Client: The target is a putative MarR family transcriptional regulator from Eubacteriales.

Target sequence: MNVERKTLVLQNRRISIQMELLADQLVAQKGLTAAQANMLFFILGHSGEGTSLTEIHNEFGFSKAALCRILKYLRQNGYVRAVPCVGDERRKLLFGTDKGAQVENFLQNAVSSACDQAYQGFSDEELQELDRLQKKMMQNLSEHTGDQRAKRSEHCEESPTTVKTV

Starting binder: SELIKKVAKILRKYFEGESREWADDLVEELNIDDSMSDEEIKEAFKNIFEMLKEFMPDNDVTEEDKEEAFKELN

Folding the sequences together gives this model.
């Protein structure tokens, strides 16, 4: 067994960078940056009820100026729309459009194809083992870096599952 | 300078509450200062105004208000 742990860490980093570059190339085919695509997908995922600029700011952690620039681009190109919220004061909510949904479907299919390429030649057993090993490493890192989930759980103690057990 | 102060004054005139907080933060984040040309400052103002009008909750700003604000800047 001549596999060095440092080599594995460098390999994981390289794989992550190459997947990011592939994703950027795919979204660029639709004239979008990664940031634009990610915001579009978030808005589309909340289009059952709509979302707001403030909720997006809280979720993404981008500067307000960056969010405004991204949202302006998405609106001008017909990917999103703002609708006044009837019956709940004059709140305006953001929704994805049919054009936005078509771009999401294209990108989901392209990502699925890229994943098929990256895992070409893997057996189901190899994929299951890879999943187990990656989760083991993520667990080890979470224990050493101070579990971000523990901090979030403390911040979100009012979750419905906590209430139901009493 | 004078144009920058005017930009801030006009934004505060039309936007209140959370929208005003966003306006103030956007002016600061964009580093709207004397290093920018008047044309750049005016373009930044128009972009901020339109974004707040369209996307911030709790505003009554109309297209007529926007037209008046843009004239006031000039």
């Amino acid at each position: 067994m001549n596999v060095e742990r440092k080599t594995l860490v460098l390999q994981n980093r390289r794989i992550s960078i190459q997947m990011e570059l592939l994703a950027d190339q795919l979204v660029a085919q639709k004239g979008l940056t990664a940031a634009q695509a990610n915001m579009l997908f978030f808005i589309l995922g909340h289009s059952g009820e709509g979302t707001s600029l403030t909720e997006i700011h809280n979720e993404f952690g981008f500067s307000k100026a960056a969010l405004c620039r991204i949202l302006k681009y998405l609106r001008q190109n017909g990917y999103v729309r703002a609708v006044p919220c009837v019956g709940d004061e004059r709140r305006k909510l953001l929704f994805g459009t049919d054009k936005g949904a078509q771009v999401e479907n294209f990108l989901q299919n392209a990502v699925s194809s890229a994943c098929d390429q990256a895992y070409q030649g893997f057996s189901d057993e190899e994929l299951q083992e890879l999943d187990r090993l990656q989760k083991k490493m993520m667990q080890n890192l979470s224990e050493h870096t101070g579990d971000q989930r523990a901090k979030r759980s403390e911040h979100c103690e009012e979750s419905p599952t906590t209430v139901k057990t009493v | 300078s004078e144009l920058i102060k005017k930009v801030a004054k006009i934004l505060r005139k039309y936007f209140e509450g959370e929208s005003r907080e966003w306006a103030d933060d956007l002016v600061e984040e964009l580093n709207i200062d004397d290093s920018m040309s008047d044309e750049e400052i005016k373009e930044a103002f128009k972009n901020i105004f339109e974004m707040l009008k369209e996307f911030m909750p709790d505003n009554d700003v109309t297209e007529e208000d926007k037209e008046e604000a843009f004239k006031e800047l000039n």

Consultant: Nothing here is measured in an assay; all structures and effects on binding are model predictions.

Client: What does the first step, W22D+F55W, do to the binder?

Consultant: It is predicted to bind far worse. In the starting design, W22 in helix 2 lies against the target's L53, H57, K64 and C68, while F55 in helix 3 meets L71, R75, A82 and L94. The variant cannot be placed reliably. Aspartate replaces a broad aromatic surface with a small charge, and tryptophan may crowd position 55, but either could be responsible.

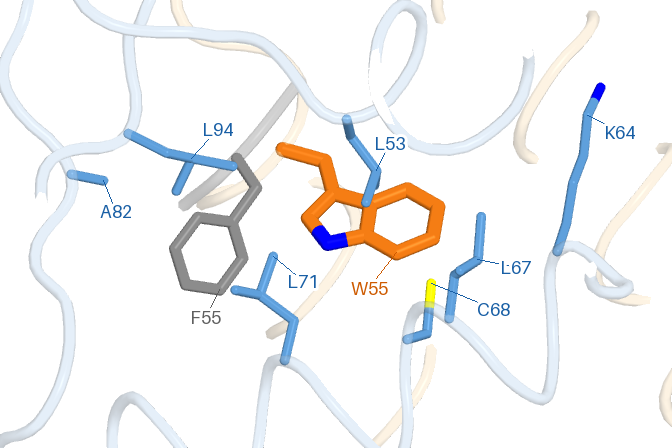
F55W, laid onto the earlier pose near target L53, L71, A82 and L94, with the old side chain gray, the new one orange and target residues blue. Only one of the repeated predictions is pictured each time, with dashes for its possible hydrogen bonds; the text counts only contacts that most of the models share.

Client: How about M51L+M56F?

Consultant: This pair is predicted to bind better and becomes the baseline. In helix 3, M51 touches the target's C68, L71 and K72, whereas leucine reaches L53 and C68. In the loop after that helix, phenylalanine keeps methionine's contact with L53. Binder E54 gains a salt bridge to K92, though E29 loses its hydrogen bonds to the target backbone. Less flexible hydrophobic side chains may suit the surface around L53, but their separate contributions are unknown.

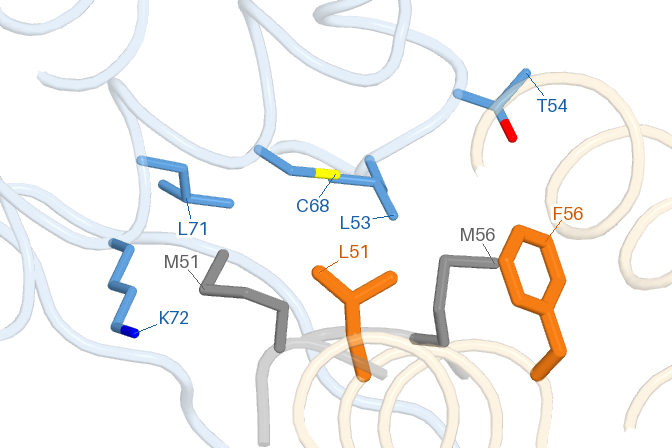
M51L+M56F beside target L53, C68, L71 and K72.

Client: What happens with M36Y+F55V?

Consultant: The design is predicted to bind far better, so both substitutions enter the baseline. Loop residue M36 has no lasting target contact, but tyrosine reaches A65. Valine at 55 keeps L53, gives up A82, K92 and L94 as packing partners, and forms a backbone-to-backbone hydrogen bond with K92. The binder shifts: its E29 regains a hydrogen bond to the K64 backbone, and its E18 loses one to T54. A smaller residue at 55 may let the backbones approach, although tyrosine could also drive the gain.

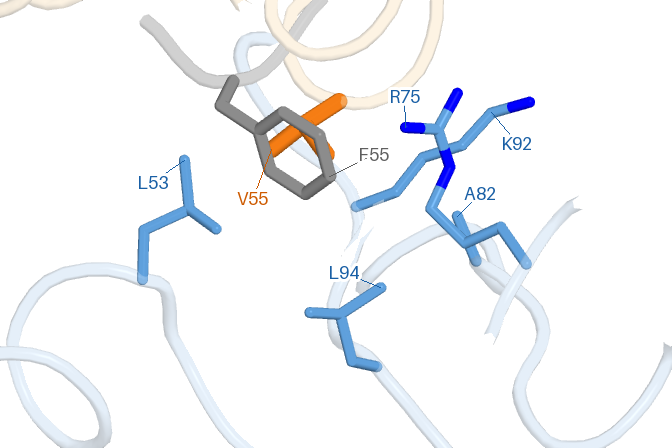
F55V with target L53, A82, K92 and L94.

Client: And V55F+F56L?

Consultant: That is predicted to be very damaging. Phenylalanine at 55 contacts the target's L71, R75, A82 and L94, but the backbone bond to K92 disappears. Leucine at 56 holds L53 and loses R91, which F56 touches in the baseline. New contacts elsewhere, including binder W22 and L26 with C68, do not compensate. I infer that the fit beside R91 and K92 matters more than added hydrophobic contact.

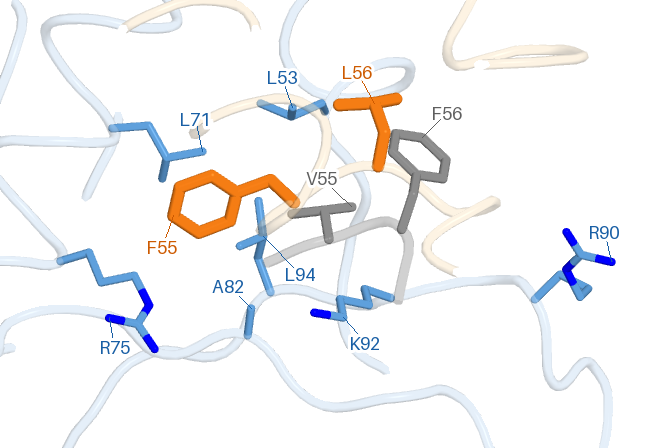
V55F+F56L among target L53, L71, R75, A82, K92 and L94.

Client: What if it is V55F+F56E?

Consultant: Again the variant is predicted to bind much worse, this time without a dependable pose. Glutamate might seem a partner for the target's R91, but it would also put a charge beside hydrophobic L53. Since V55F is present too, the loss cannot be assigned to glutamate alone.

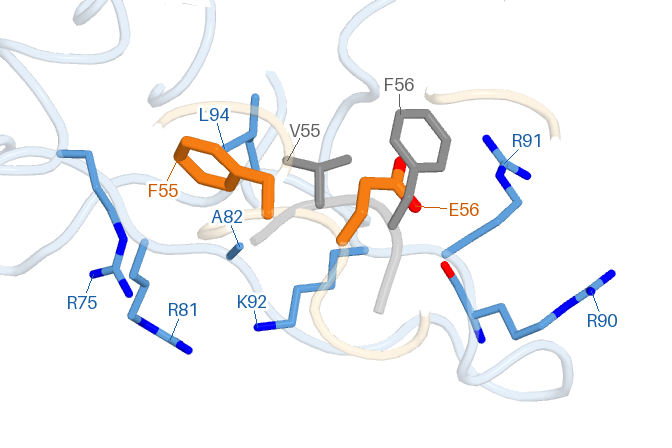
V55F+F56E near target R90, R91, K92 and L94.

Client: Where does E50M+F56Y lead?

Consultant: To a design predicted to bind worse. Baseline E50, in helix 3, forms a salt bridge with the target's K72 and hydrogen-bonds through its backbone to R75. Neutral methionine only grazes R75. Tyrosine at 56 keeps R91 but loses L53, perhaps because its hydroxyl alters how the ring sits. Either loss could account for the result.

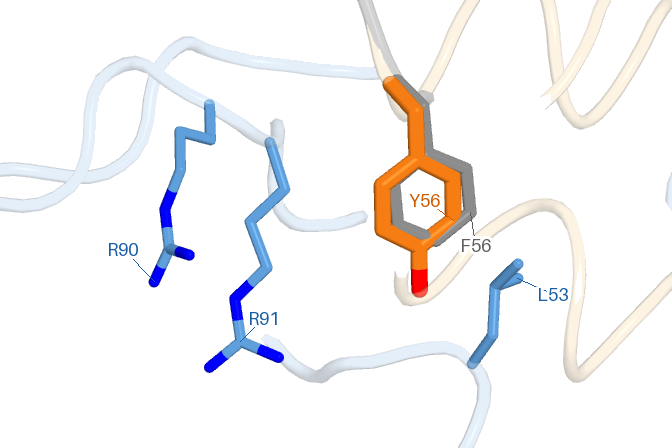
F56Y beside target L53, R90 and R91.

Client: What about F56A+D58E?

Consultant: These loop substitutions are predicted to be highly damaging together. Alanine loses the target's L53 and R91 and just brushes R90, while binder P57 also loses R91. Glutamate at 58 rests against R90 as aspartate does. Removing the ring is therefore the likelier cause, though it is not isolated.

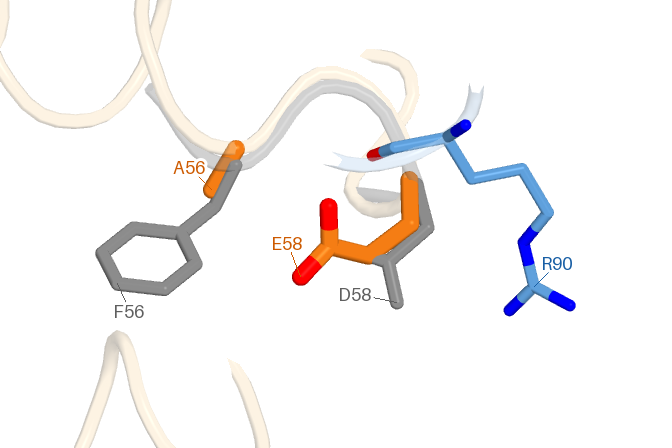
F56A+D58E near target R90, with the old binder laid onto the new pose.

Client: How does W22F+E43D fare?

Consultant: It is predicted to bind far worse, although both substitutions are conservative. No trustworthy complex emerges. Baseline W22 spans the target's L53, H57 and K64, whereas E43, in helix 3, only skims R69. Phenylalanine may be too small to cover the same surface, though aspartate could also weaken the helix.

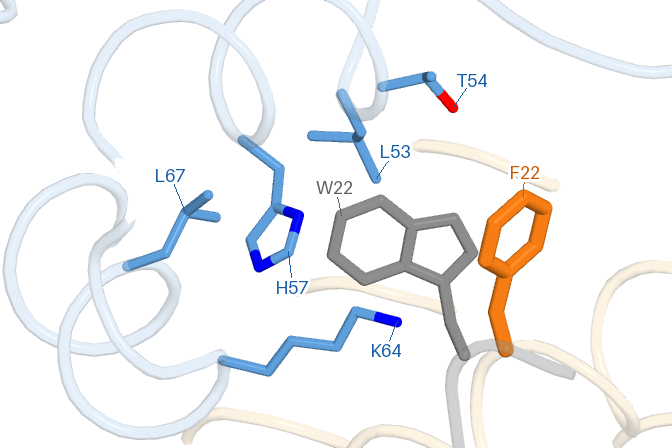
W22F, laid onto the earlier pose by target L53, H57 and K64.

Client: What is the effect of E18S+L51M?

Consultant: The pair is predicted to be strongly damaging. E18, in helix 2, makes only glancing contact with the target's T54 and R91, and serine makes none that lasts. Methionine at 51 retains L53, L71 and R75 but loses C68, and binder E54 loses its salt bridge to R75. Branched leucine may fill this site better, though these modest changes do not fully explain so large a drop.

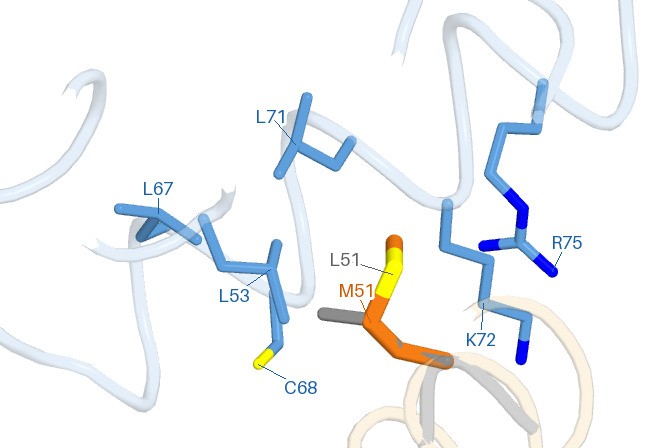
L51M among target L53, C68, L71 and R75.

Client: And W22F+V55M?

Consultant: This variant is predicted to bind much worse, and its placement is uncertain. It shrinks the ring facing the target's H57 and K64 and lengthens the side chain where the binder backbone meets K92. Both W22F variants fare poorly, which suggests tryptophan matters, but each carries another substitution.

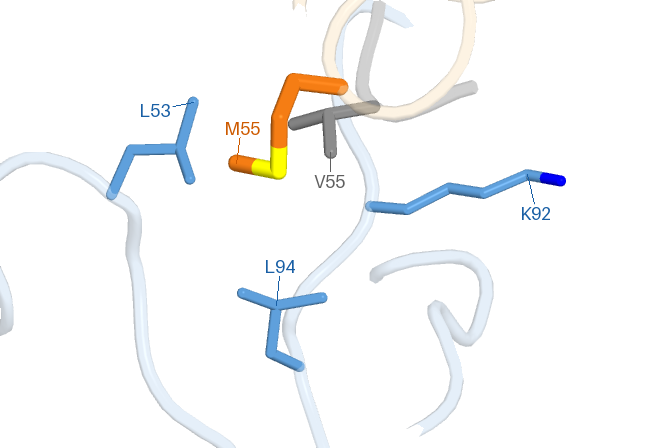
V55M, laid onto the earlier pose beside target L53, K92 and L94.

Client: What comes of A44R+E54D, both in helix 3?

Consultant: They are predicted to be severely damaging, leaving no credible pose. A44 lightly touches the target's A65, where arginine may lack room. E54 pairs with R75 and lies against A82; aspartate keeps the charge but may not reach as well.

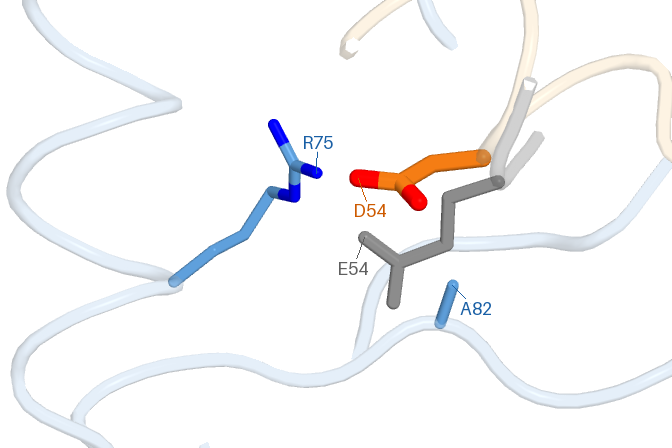
E54D, laid onto the earlier pose near target R75 and A82.

Client: What does N47E+D58N give?

Consultant: A design predicted to bind far worse, with no reliable arrangement. N47, in helix 3, sits against the target's C68 and K72 and hydrogen-bonds to K72. Glutamate could in principle pair with that lysine, but may fit poorly beside C68. Asparagine at 58 meanwhile removes a negative charge next to R90.

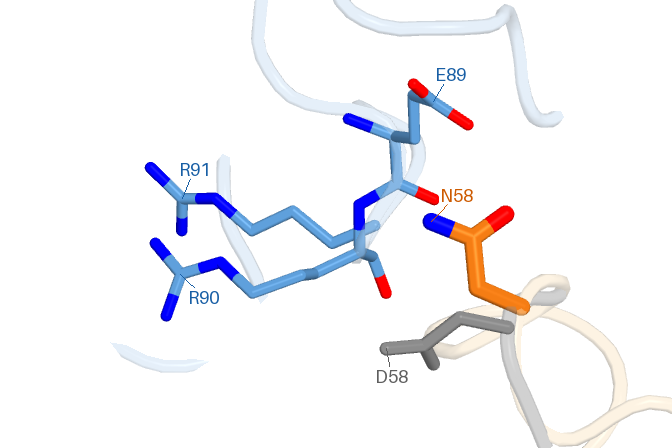
D58N, laid onto the earlier pose by target E89, R90 and R91.

Client: How about D25G+E50I?

Consultant: The combination is predicted to be very damaging, and no dependable complex forms. It removes the acids behind the salt bridges from binder D25 to target K64 and from E50 to K72. Glycine may also loosen helix 2, so lost charge is only one possible explanation.

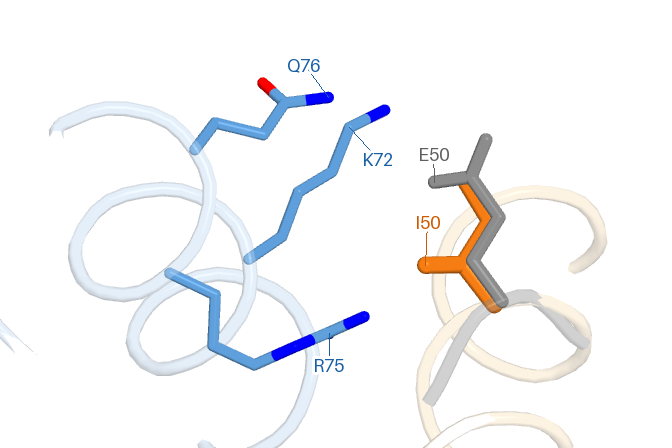
E50I, laid onto the earlier pose near target K72, R75 and Q76.

Client: And Y36T+N47D?

Consultant: This too is predicted to bind far worse, without a settled pose. Threonine probably cannot reach the target's A65 as tyrosine does. Aspartate keeps asparagine's size but brings a charge beside C68. Neither acid tried at 47 fares well despite nearby K72, although neither appears alone.

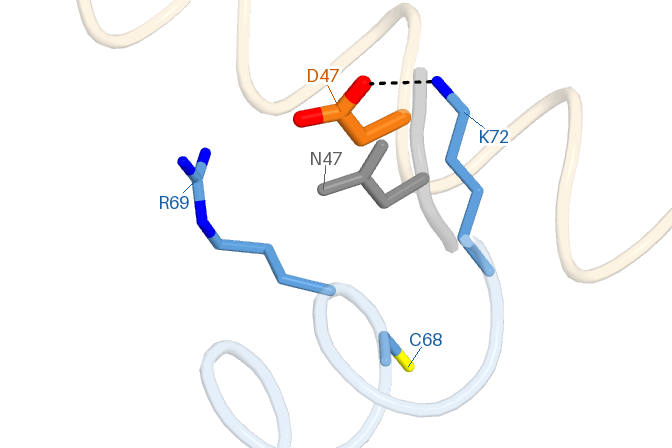
N47D beside target C68, R69 and K72.

Client: What happens with E50R+P57A?

Consultant: Together they are predicted to be highly damaging, and the binder's position is unresolved. Arginine puts a positive charge by the target's K72 and R75, where repulsion is plausible. Alanine removes the proline that nestles against R90, R91 and K92 and probably stiffens the binder's loop.

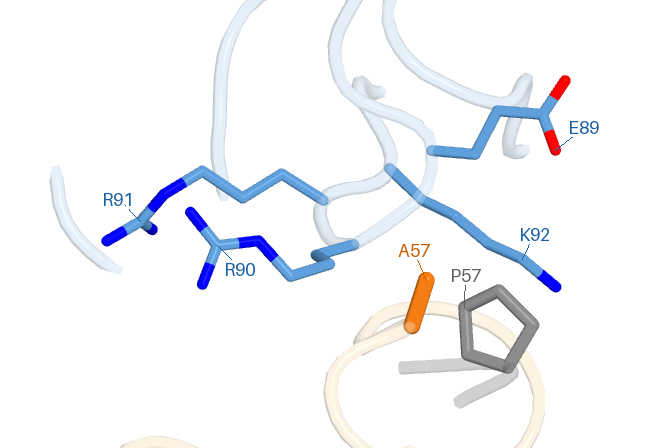
P57A near target R90, R91 and K92.

Client: What about E43F+L51P?

Consultant: The result is predicted to bind much worse, with no convincing pose. Proline likely disrupts helix 3 just where L51 meets the target's L53, C68, L71 and R75. Phenylalanine at 43 also removes an acid near R69, although that contact is marginal.

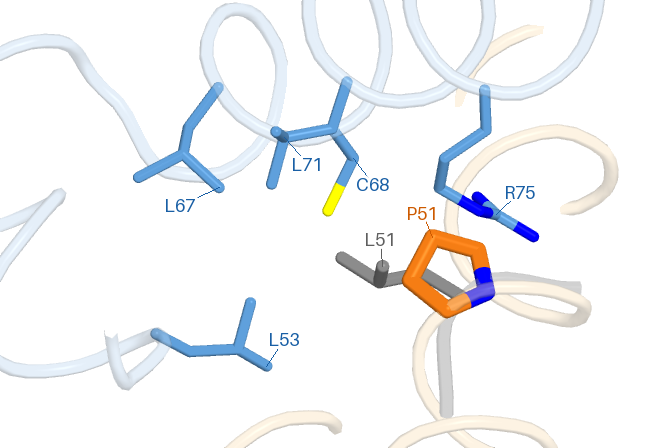
L51P, laid onto the earlier pose among target L53, C68, L71 and R75.

Client: And L51R+D58W?

Consultant: This step is predicted to be severely damaging, and the complex cannot be modelled with confidence. Arginine would push a charge into a largely hydrophobic site bordered by the target's R75. Tryptophan replaces the small acid beside R90 with a bulky ring. Either could spoil the fit.

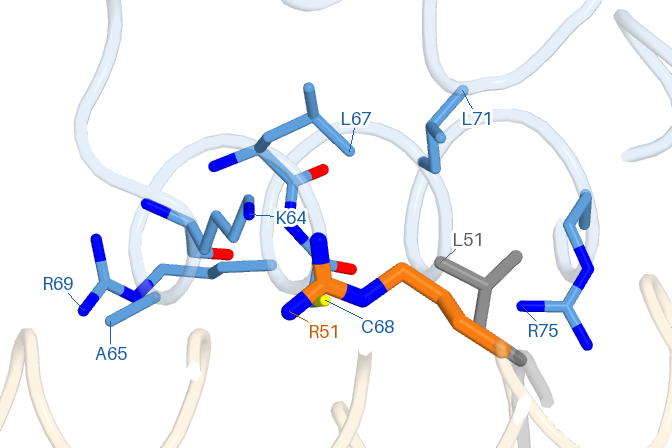
L51R, laid onto the earlier pose by target C68, L71 and R75.

Client: Which design is best overall?

Consultant: The baseline from step three, carrying M36Y+M51L+F55V+M56F. It is predicted to bind far better than the starting binder, and its modelled interface is confident.

Final binder: SELIKKVAKILRKYFEGESREWADDLVEELNIDDSYSDEEIKEAFKNIFELLKEVFPDNDVTEEDKEEAFKELN

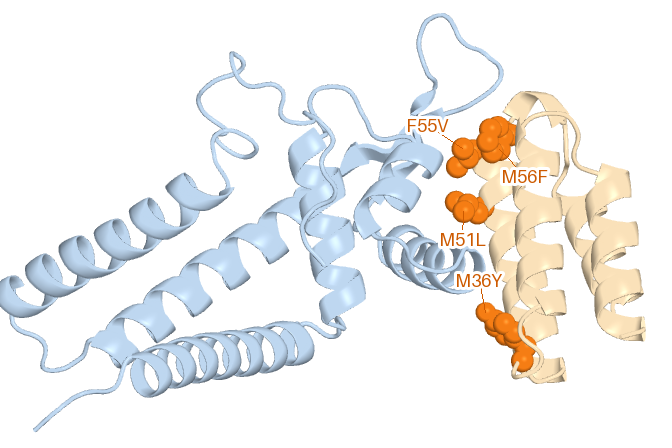
The final complex, with the target pale blue, the binder pale orange and side chains that differ from the start as orange spheres.

Client: What does this target want from a binder?

Consultant: The predictions favor hydrophobic cover of the target's L53 by binder W22, L51, V55 and F56. That means a broad ring at 22 extending to H57 and K64, leucine at 51 reaching C68 and L71, a compact residue at 55 whose backbone can bond to K92, and phenylalanine at 56 spanning L53 and R91. Binder Y36 and L26 cover A65, I48 meets C68, and P57 and D58 follow the loop around R90.

Around that core, they favor acids facing basic target residues: D25 with K64, E50 with K72 and E54 with R75. Binder E29 hydrogen-bonds to the K64 backbone, and neutral N47 to K72.

They argue against smaller residues at 22 or 56, bulk at 55, acids at 47, proline or charge at 51, and removing or shortening the salt-bridging acids. Because every substitution comes paired with another, these preferences for individual positions remain inferences.